# Fitting a nanobody to a GrlR family protein

A protein surface built mostly from β-strands poses an awkward chemical problem. Acids, amides and hydroxyl groups lie among small nonpolar patches, and a binder must cover the greasy parts without leaving polar groups cut off from both water and hydrogen-bond partners. Here that surface belongs to a GrlR family regulatory protein from Sneathiella, or possibly one domain of it, and the binder is a 126-residue nanobody.

Target sequence: MNGLYKAQFQTPFGSGSAVFVLRDGHLRGGNGALYYVGNYRLDGETFSATLKTDRHTHDLTTASVFGMDKLNVTLEGVVNGNTITFDGVANEVPDMQVQGMLERLCD

Starting nanobody: QVQLQESGGGLVAAGGSLRLSCAASGNNFRIFATGWYRQAPGKERELVASILRSGYSFYADSVKGRFTISRDNAKNTVYLAMASLKPEDTAVYYCAAKELGKSLPSLRSAAAYQYWGQGTQVTVSS

Here is the predicted structure of the unmutated complex.
């Protein structure tokens, strides 16, 4: 599952996208304002991950879909071919879910 | 489908402890979150605690520091360890499970959960 992925994700307050590199249990990614660093595990068709978010660029036009820049996020998902669909929560806003997908772009 | 069976309820003196269990059977590999809810007479059902398959967990403020949610993936069972019990903890306790990819509402909302157990009574005497 090593590769470059497109992420599309949503919460009740908005949607977002990012690009991620998944490699050897490490997950790193970002978009125009935020970056994401963490770890993932695959167990059969089951995907799990933990990651931290933070802002790298103070662009007032790009907001986190959680409404906060610095977060610890837990994801759970299912692998289906080149796609991983997932649900998640941020520890800091544990009652708000995120849902989304990762789609493999290339190695 | 998923079936949930609660156990471990009963009568206990204030200050005492209980451990509730929620055993899941059926097609449970797609469960994202399992939670405990409680409902006292005349009140709305409220969140007690929830745990994700990964082990991440969170609690209602009223039970934080007294209750611990945990899971045993080998047994497909989620536990609620309840300590320092108070009379206001008296309620029917329900286990609930949320399937991956289903509704997006808050995990604190009962509407987020698709599967429910029958409930187990916990009574804390003064």
């Amino acid at each position: 599952m090593n590769g470059l992925y497109k992420a599309q994700f949503q919460t009740p307050f908005g949607s977002g996208s990012a690009v991620f590199v998944l490699r050897d249990g490490h997950l790193r990614g970002g978009n125009g304002a935020l970056y994401y660093v963490g770890n993932y595990r695959l167990d059969g068709e089951t995907f799990s991950a933990t990651l931290k978010t933070d802002r790298h660029t103070h662009d007032l036009t790009t907001a986190s879909v959680f409404g906060m820049d610095k977060l610890n996020v837990t994801l759970e998902g299912v692998v289906n071919g080149n796609t991983i669909t997932f649900d998640g929560v941020a520890n800091e806003v544990p009652d708000m879910q995120v849902q989304g997908m990762l789609e493999r772009l290339c190695d | 489908q998923v079936q949930l069976q609660e156990s471990g309820g009963g009568l206990v003196a204030a200050g005492g402890s209980l451990r509730l269990s929620c055993a899941a059977s059926g097609n449970n590999f797609r469960i994202f979150a399992t939670g405990w809810y409680r409902q006292a007479p005349g009140k709305e059902r409220e969140l007690v605690a929830s745990i994700l398959r990964s082990g991440y967990s969170f609690y209602a403020d009223s039970v934080k520091g007294r209750f611990t949610i945990s899971r045993d993936n080998a047994k497909n069972t989620v536990y609620l360890a309840m300590a320092s019990l108070k009379p206001e903890d008296t309620a029917v306790y329900y286990c609930a499970a949320k399937e991956l990819g289903k509704s997006l509402p808050s995990l604190r909302s009962a509407a987020a959960y698709q599967y429910w157990g029958q409930g187990t009574q916990v009574t804390v005497s003064s």

All the structures and binding verdicts here come from computation, with no experiment behind them. Numbering runs sequentially along each chain, not by an antibody scheme. Mutations are always in the nanobody's binding loops, CDR1 to CDR3, and each variant is built on and compared with the incumbent, the best design so far.

## Ser54Gly and Leu104Glu

Q: The starting design has no reliable placement on the target, so its contacts are unknown. What happens when CDR2 loses a hydroxyl and a CDR3 leucine becomes an acid?

A: Predicted affinity is lower. The variant also lacks a reliable placement, so contacts cannot explain the result.

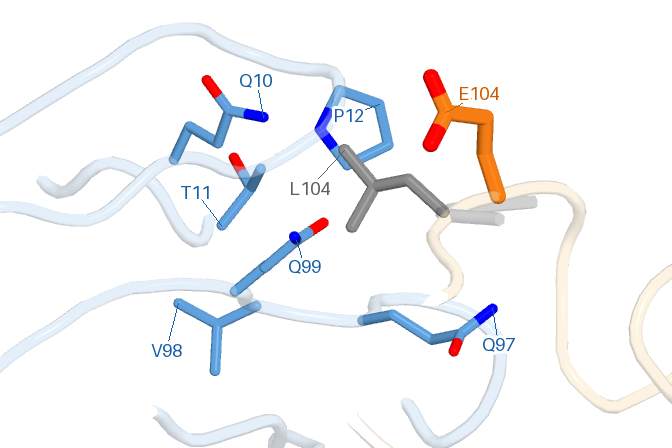
Leu104Glu near target Pro12 and Gln97, with the old side chain gray, the new one orange and target residues blue. In every panel, a dashed line is a polar contact in that particular model; the text follows the consensus of the predictions, so the two can differ.

## Phe58Thr and Gly101Asp

Q: How does the starting design respond to a small polar residue replacing a CDR2 ring, plus an acid replacing a CDR3 glycine?

A: The pair is predicted to be harmful, and the pose stays uncertain. Replacing glycine restricts the backbone, though neither mutation can be singled out.

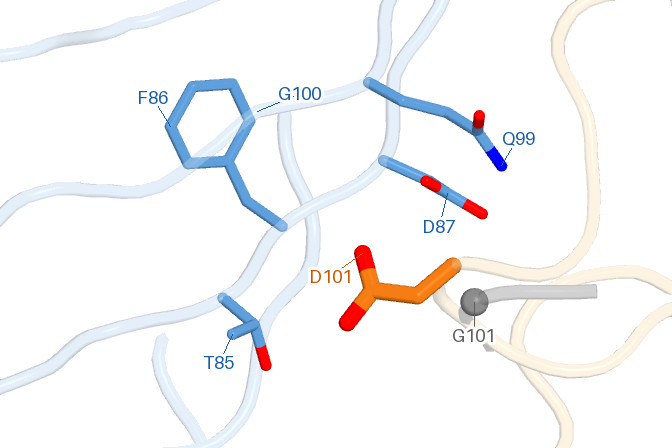
Gly101Asp with target Thr85, Phe86, Asp87 and Gln99.

## Leu52Ser, Tyr56Ser and Arg108Ser

Q: What comes of shrinking two CDR2 side chains and one in CDR3 to serine?

A: Predicted binding is reduced. Hydrophobic surface and a positive charge disappear together, and no dependable pose shows which matters.

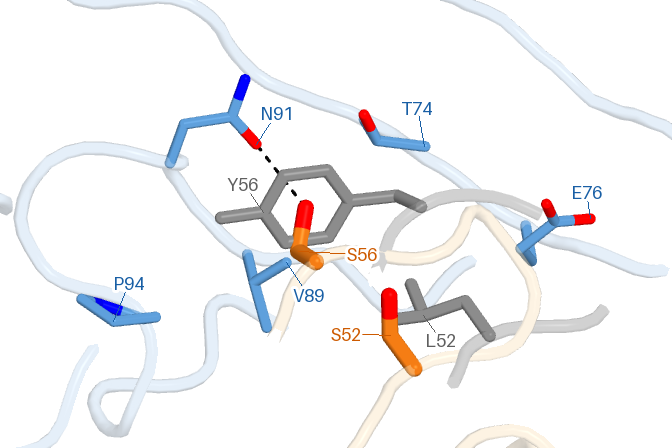
Tyr56Ser and Leu52Ser with target Thr74, Glu76, Val89 and Asn91.

## Phe32Tyr and Leu104Ile

Q: These mutations add a hydroxyl in CDR1 and move a side-chain branch in CDR3. What is their effect?

A: Conservative as they are, predicted affinity is lower. The complex remains too uncertain to suggest why.

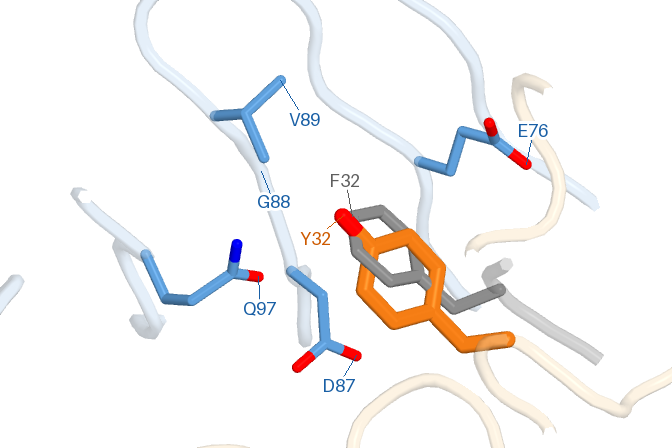
Phe32Tyr with target Glu76, Asp87 and Val89.

## Phe32Leu and Ser103His

Q: What if the CDR1 ring gives way to leucine while CDR3 gains an imidazole?

A: This combination is predicted to be harmful, again without a trustworthy pose. The starting design remains the incumbent.

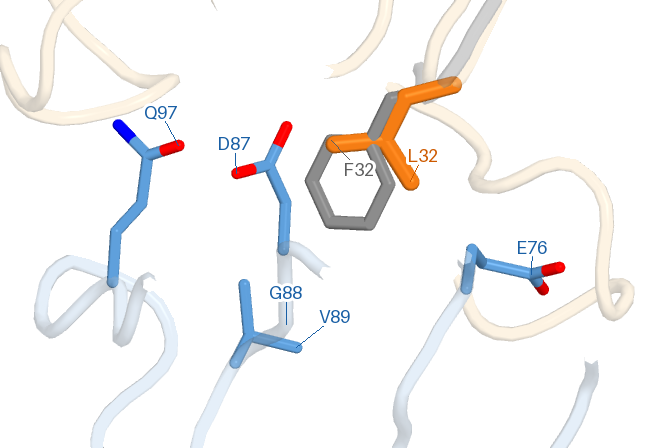
Phe32Leu with target Glu76, Asp87 and Val89.

## Leu100Ile and Pro105Leu

Q: Neither CDR3 residue has known contacts. What follows from swapping a leucine for its isomer and replacing a proline?

A: Predicted affinity is far higher, and this variant becomes the incumbent. A defined pose appears: Ile100 rests on target Gly77, Thr85, Phe86 and Asp87, while the Leu105 backbone hydrogen-bonds to target Gln97.

Isoleucine branches close to the backbone and may fit the shallow surface around a glycine. Removing proline frees a backbone NH and may let the loop reshape. The two mutations share the credit.

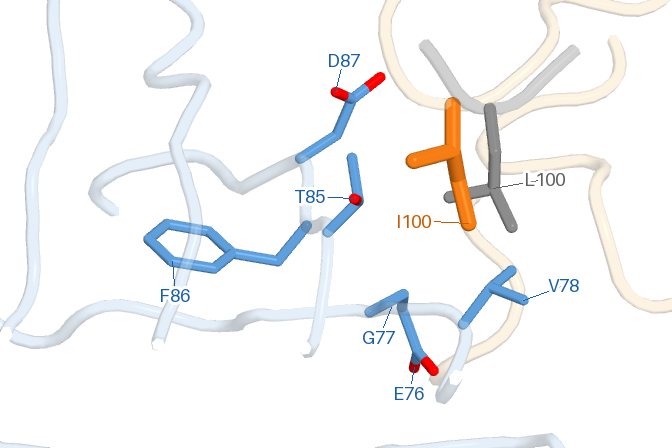
Leu100Ile with target Gly77, Thr85, Phe86 and Asp87.

## Leu52Glu and Leu107Tyr

Q: In the incumbent, Leu52 grazes target Val89 and Leu107 lies against target Gln97. How do an acid and a phenol fare in their places?

A: Predicted binding is greatly reduced. Glu52 only brushes target Thr74 and Val89, and Tyr107 covers target Val89 and Gln97. Nanobody Lys98, Ser103 and Leu105 all lose their hydrogen bonds to target Gln97. The larger ring may displace CDR3, and the new acid may be unwelcome near target Glu76.

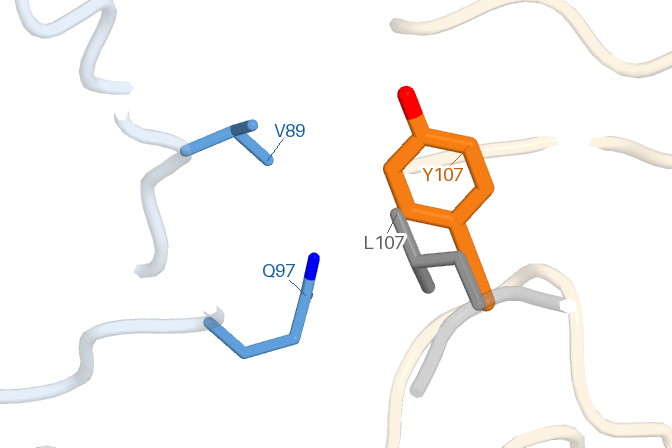
Leu107Tyr with target Val89 and Gln97.

## Ile100Arg and Ser106Asp

Q: Ile100 occupies the patch around target Gly77 and Phe86, and Ser106 sits against target Asp95. What happens when both become charged?

A: Predicted affinity is much lower, and the pose is no longer reliable. Arginine probably fits poorly where a compact hydrophobe sat, and Asp106 would face another acid. Either could be enough.

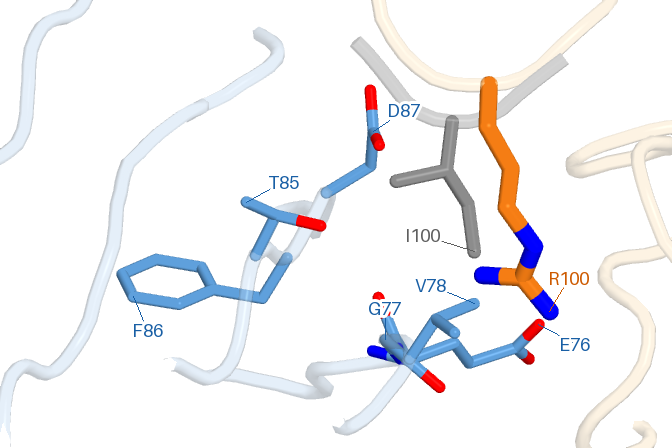
Ile100Arg with target Gly77, Val78, Thr85 and Phe86.

## Arg53Lys and Arg108Asn

Q: Arg53 leans on target Glu76, and Arg108 forms a salt bridge with target Asp95. What does replacing both arginines do?

A: It is predicted to be harmful. Lys53 still meets target Glu76, but Asn108 hardly reaches target Asp95. In CDR1, Phe29 loses target Glu45 and Phe32 loses target Val89. The cost could come from the missing salt bridge or from a wider shift in the pose.

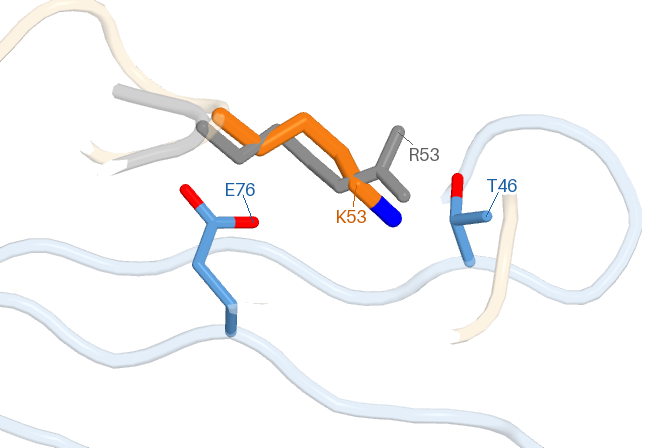
Arg53Lys with target Thr46 and Glu76.

## Ile100Leu and Ser103Leu

Q: Ile100 covers the patch at target Gly77, while the Ser103 backbone bonds to target Gln97 and Gln99. How does leucine do at both positions?

A: Predicted binding is sharply reduced, and the defined pose vanishes. Leu105 is still present, so it does not guarantee a pose. A need for isoleucine's shape at 100 would fit, but the bulkier residue at 103 could also be responsible.

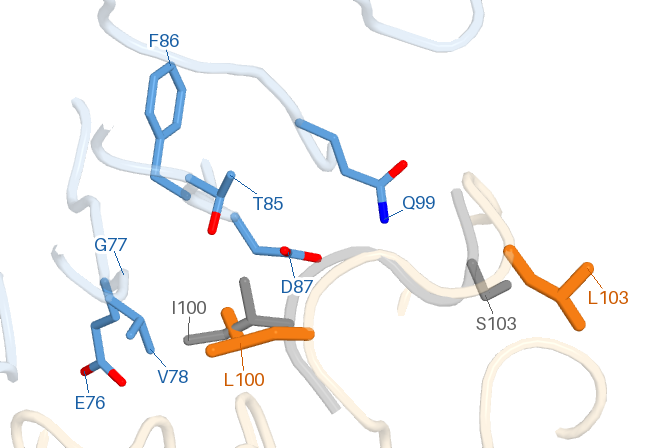
Ile100Leu and Ser103Leu with target Gly77, Phe86, Asp87 and Gln99.

## Phe32Leu, Gly101Val and Arg108Met

Q: Phe32 spans target Glu76, Asp87, Gly88 and Val89, the Gly101 backbone bonds to target Asp87, and Arg108 pairs with target Asp95. What if all three become aliphatic?

A: The set is predicted to be very harmful, leaving no credible pose. Valine may crowd the close backbone approach that glycine allows, although the lost ring and charge cloud that reading.

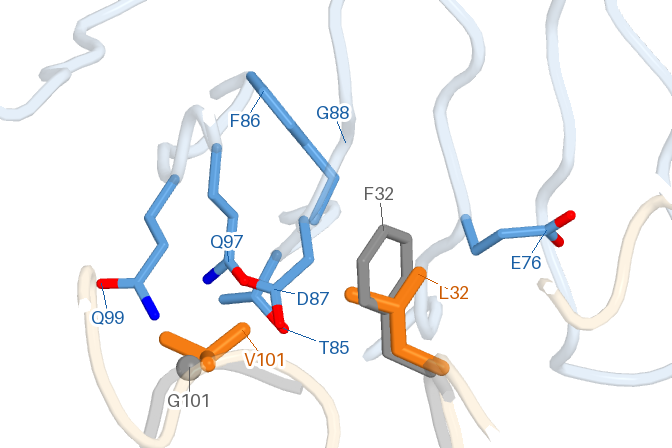
Phe32Leu and Gly101Val with target Glu76, Phe86 and Asp87.

## Phe29Pro and Ser103Tyr

Q: Phe29 contacts target Glu45 and Val78, and the Ser103 backbone bonds to target Gln97 and Gln99. What is the result of proline and tyrosine here?

A: Predicted affinity is lower. Pro29 only skims target Glu45, Thr46 and Val78, and Tyr103 keeps just the bond to target Gln97. Nanobody Lys98, Lys102 and Leu104 gain contacts with target Gln97, Gln99 and Pro12 respectively, but Ile100 slips off target Asp87. A large residue at 103 may unseat the loop.

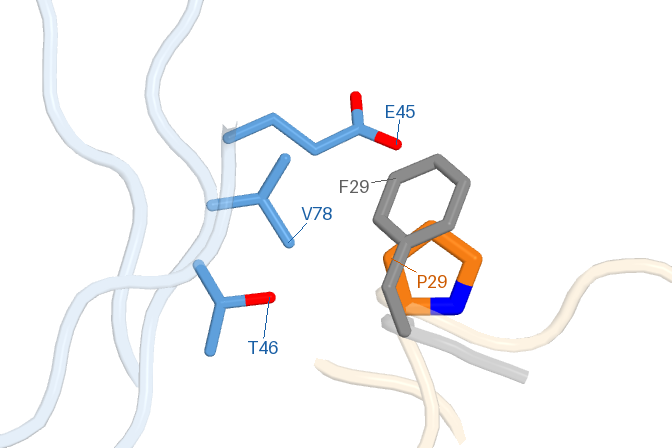
Phe29Pro with target Glu45, Thr46 and Val78.

## Leu52Ile, Ser54Thr and Ser103Arg

Q: Leu52 grazes target Val89, the Ser54 backbone bonds to target Glu76, and Ser103 bonds to the two target glutamines. What do two β-branched residues and an arginine bring?

A: Predicted binding is strongly reduced. CDR2 actually gains contact: Ile52 settles on target Val89, and Thr54 meets target Thr74 and adds a side-chain bond to target Glu76. Arg103, however, makes only glancing contact with the glutamines, Lys98 loses its bond to target Gln97, and Ile100 leaves target Asp87.

Lys102 and Leu104 make the same gains as with Tyr103. That repetition suggests that bulk at 103 shifts CDR3 unfavorably.

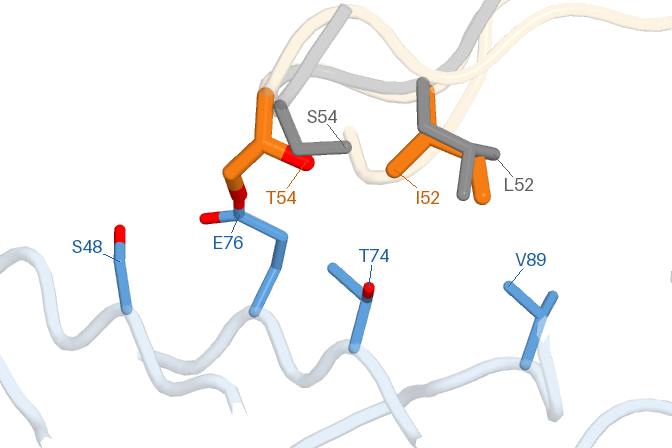
Ser54Thr and Leu52Ile with target Thr74, Glu76 and Val89.

## Phe29Leu, Phe32Pro and Ser109Asn

Q: Phe29 lies on target Glu45 and Val78, Phe32 covers target Glu76 and Asp87 to Val89, and Ser109 has no lasting target contact. How does this trio of mutations compare?

A: It is predicted to be helpful, and all three mutations enter the incumbent. Leu29 touches the target only lightly, Pro32 keeps target Glu76 and Asp87, and Asn109 makes no persistent contact.

Elsewhere, Ile100 extends onto target Val78 and Ser106 gains a hydrogen bond to target Asp95. A slimmer, stiffer CDR1 may let CDR3 seat better, though no single mutation is isolated.

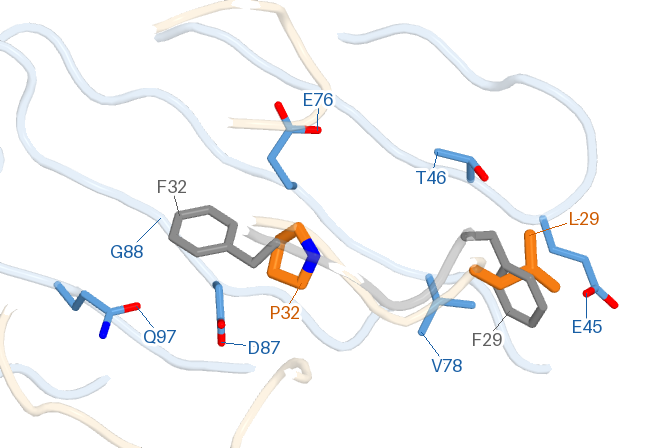
Phe32Pro and Phe29Leu with target Glu45, Glu76, Val78 and Asp87.

## Tyr56Val and Arg108Ser

Q: Tyr56 rests on target Val89 and Asn91 and bonds to the latter's backbone, while Arg108 forms its salt bridge with target Asp95. What happens when both shrink?

A: Predicted affinity is higher, making this the new incumbent. Val56 just brushes target Thr74, Ser108 scarcely meets target Asp95, and the Ser103 and Leu105 backbone bonds to target Gln97 disappear. In exchange, Phe58 reaches target Val89 and Leu104 reaches target Pro12.

The new nonpolar packing plausibly outweighs the lost polar bonds. The salt bridge appears dispensable here, so the earlier losses involving position 108 may reflect accompanying mutations or a different background.

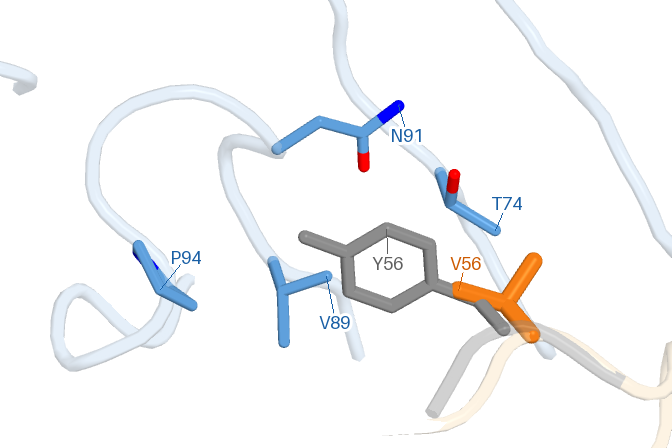
Tyr56Val with target Thr74, Val89, Asn91 and Pro94.

## Leu52Lys, Ser54Gln and Val56His

Q: Leu52 now lies against target Thr74 and Glu76, Ser54 bonds to target Glu76 through backbone and side chain, and Val56 skims target Thr74. How do larger polar residues perform?

A: Predicted binding is greatly reduced. Lys52 bonds to the backbone of target Pro94, Gln54 moves onto target Thr74 and Val89, and His56 meets target Pro94 and bonds to target Asp95. Phe58 loses target Val89 and Pro94, and Ser106 loses its bond to target Asp95. CDR2 seems to slide away from target Glu76, and the new bonds apparently fail to compensate.

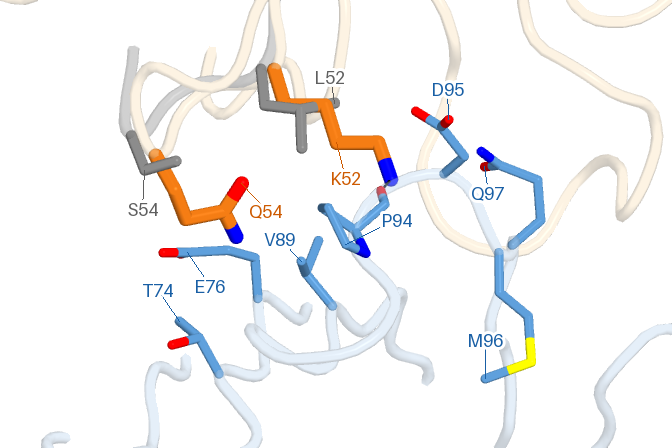
Leu52Lys and Ser54Gln with target Thr74, Glu76, Val89 and Pro94, the old binder overlaid on the new pose.

## What this target asks of a binder

The best design overall carries Phe29Leu, Phe32Pro, Tyr56Val, Leu100Ile, Pro105Leu, Arg108Ser and Ser109Asn. Its predicted affinity is far higher than at the start, although the modelled interface is only moderately certain.

Final nanobody: QVQLQESGGGLVAAGGSLRLSCAASGNNLRIPATGWYRQAPGKERELVASILRSGVSFYADSVKGRFTISRDNAKNTVYLAMASLKPEDTAVYYCAAKEIGKSLLSLSNAAAYQYWGQGTQVTVSS

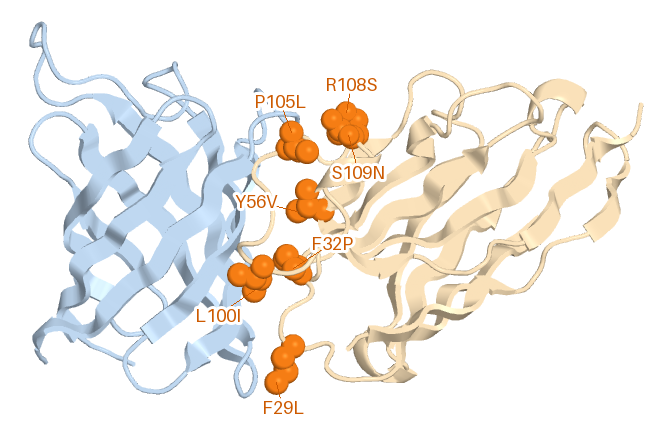
The final complex, with the target pale blue, the nanobody pale orange and side chains that differ from the start as orange spheres.

The predictions favor compact hydrophobic packing with well-placed polar partners, though the preferences are inferred from grouped mutations. In CDR3, they favor isoleucine at 100 over target Gly77, Val78, Thr85 and Phe86, with target Asp87 met by a Lys98 salt bridge and the Gly101 backbone. Leu104 covers target Gln10 to Pro12 and Gln97 to Gln99, Leu107 rests on target Gln97, and the small Ser106 bonds to target Asp95.

In CDR2, the favored arrangement has Leu52 on target Thr74 and Glu76, Ser54 bonding to that glutamate, Arg53 bonding to the target Gly77 backbone, and the Phe58 ring on target Val89 and Pro94. CDR1 contributes the compact Pro32 against target Glu76 and Asp87.

The predictions argue against bulk at nanobody positions 101, 103 and 107, acids at 52 or 106 near the target's own acids, and long polar replacements in CDR2. They give little reason to chase an extra hydrogen bond or salt bridge if it costs the packing around it.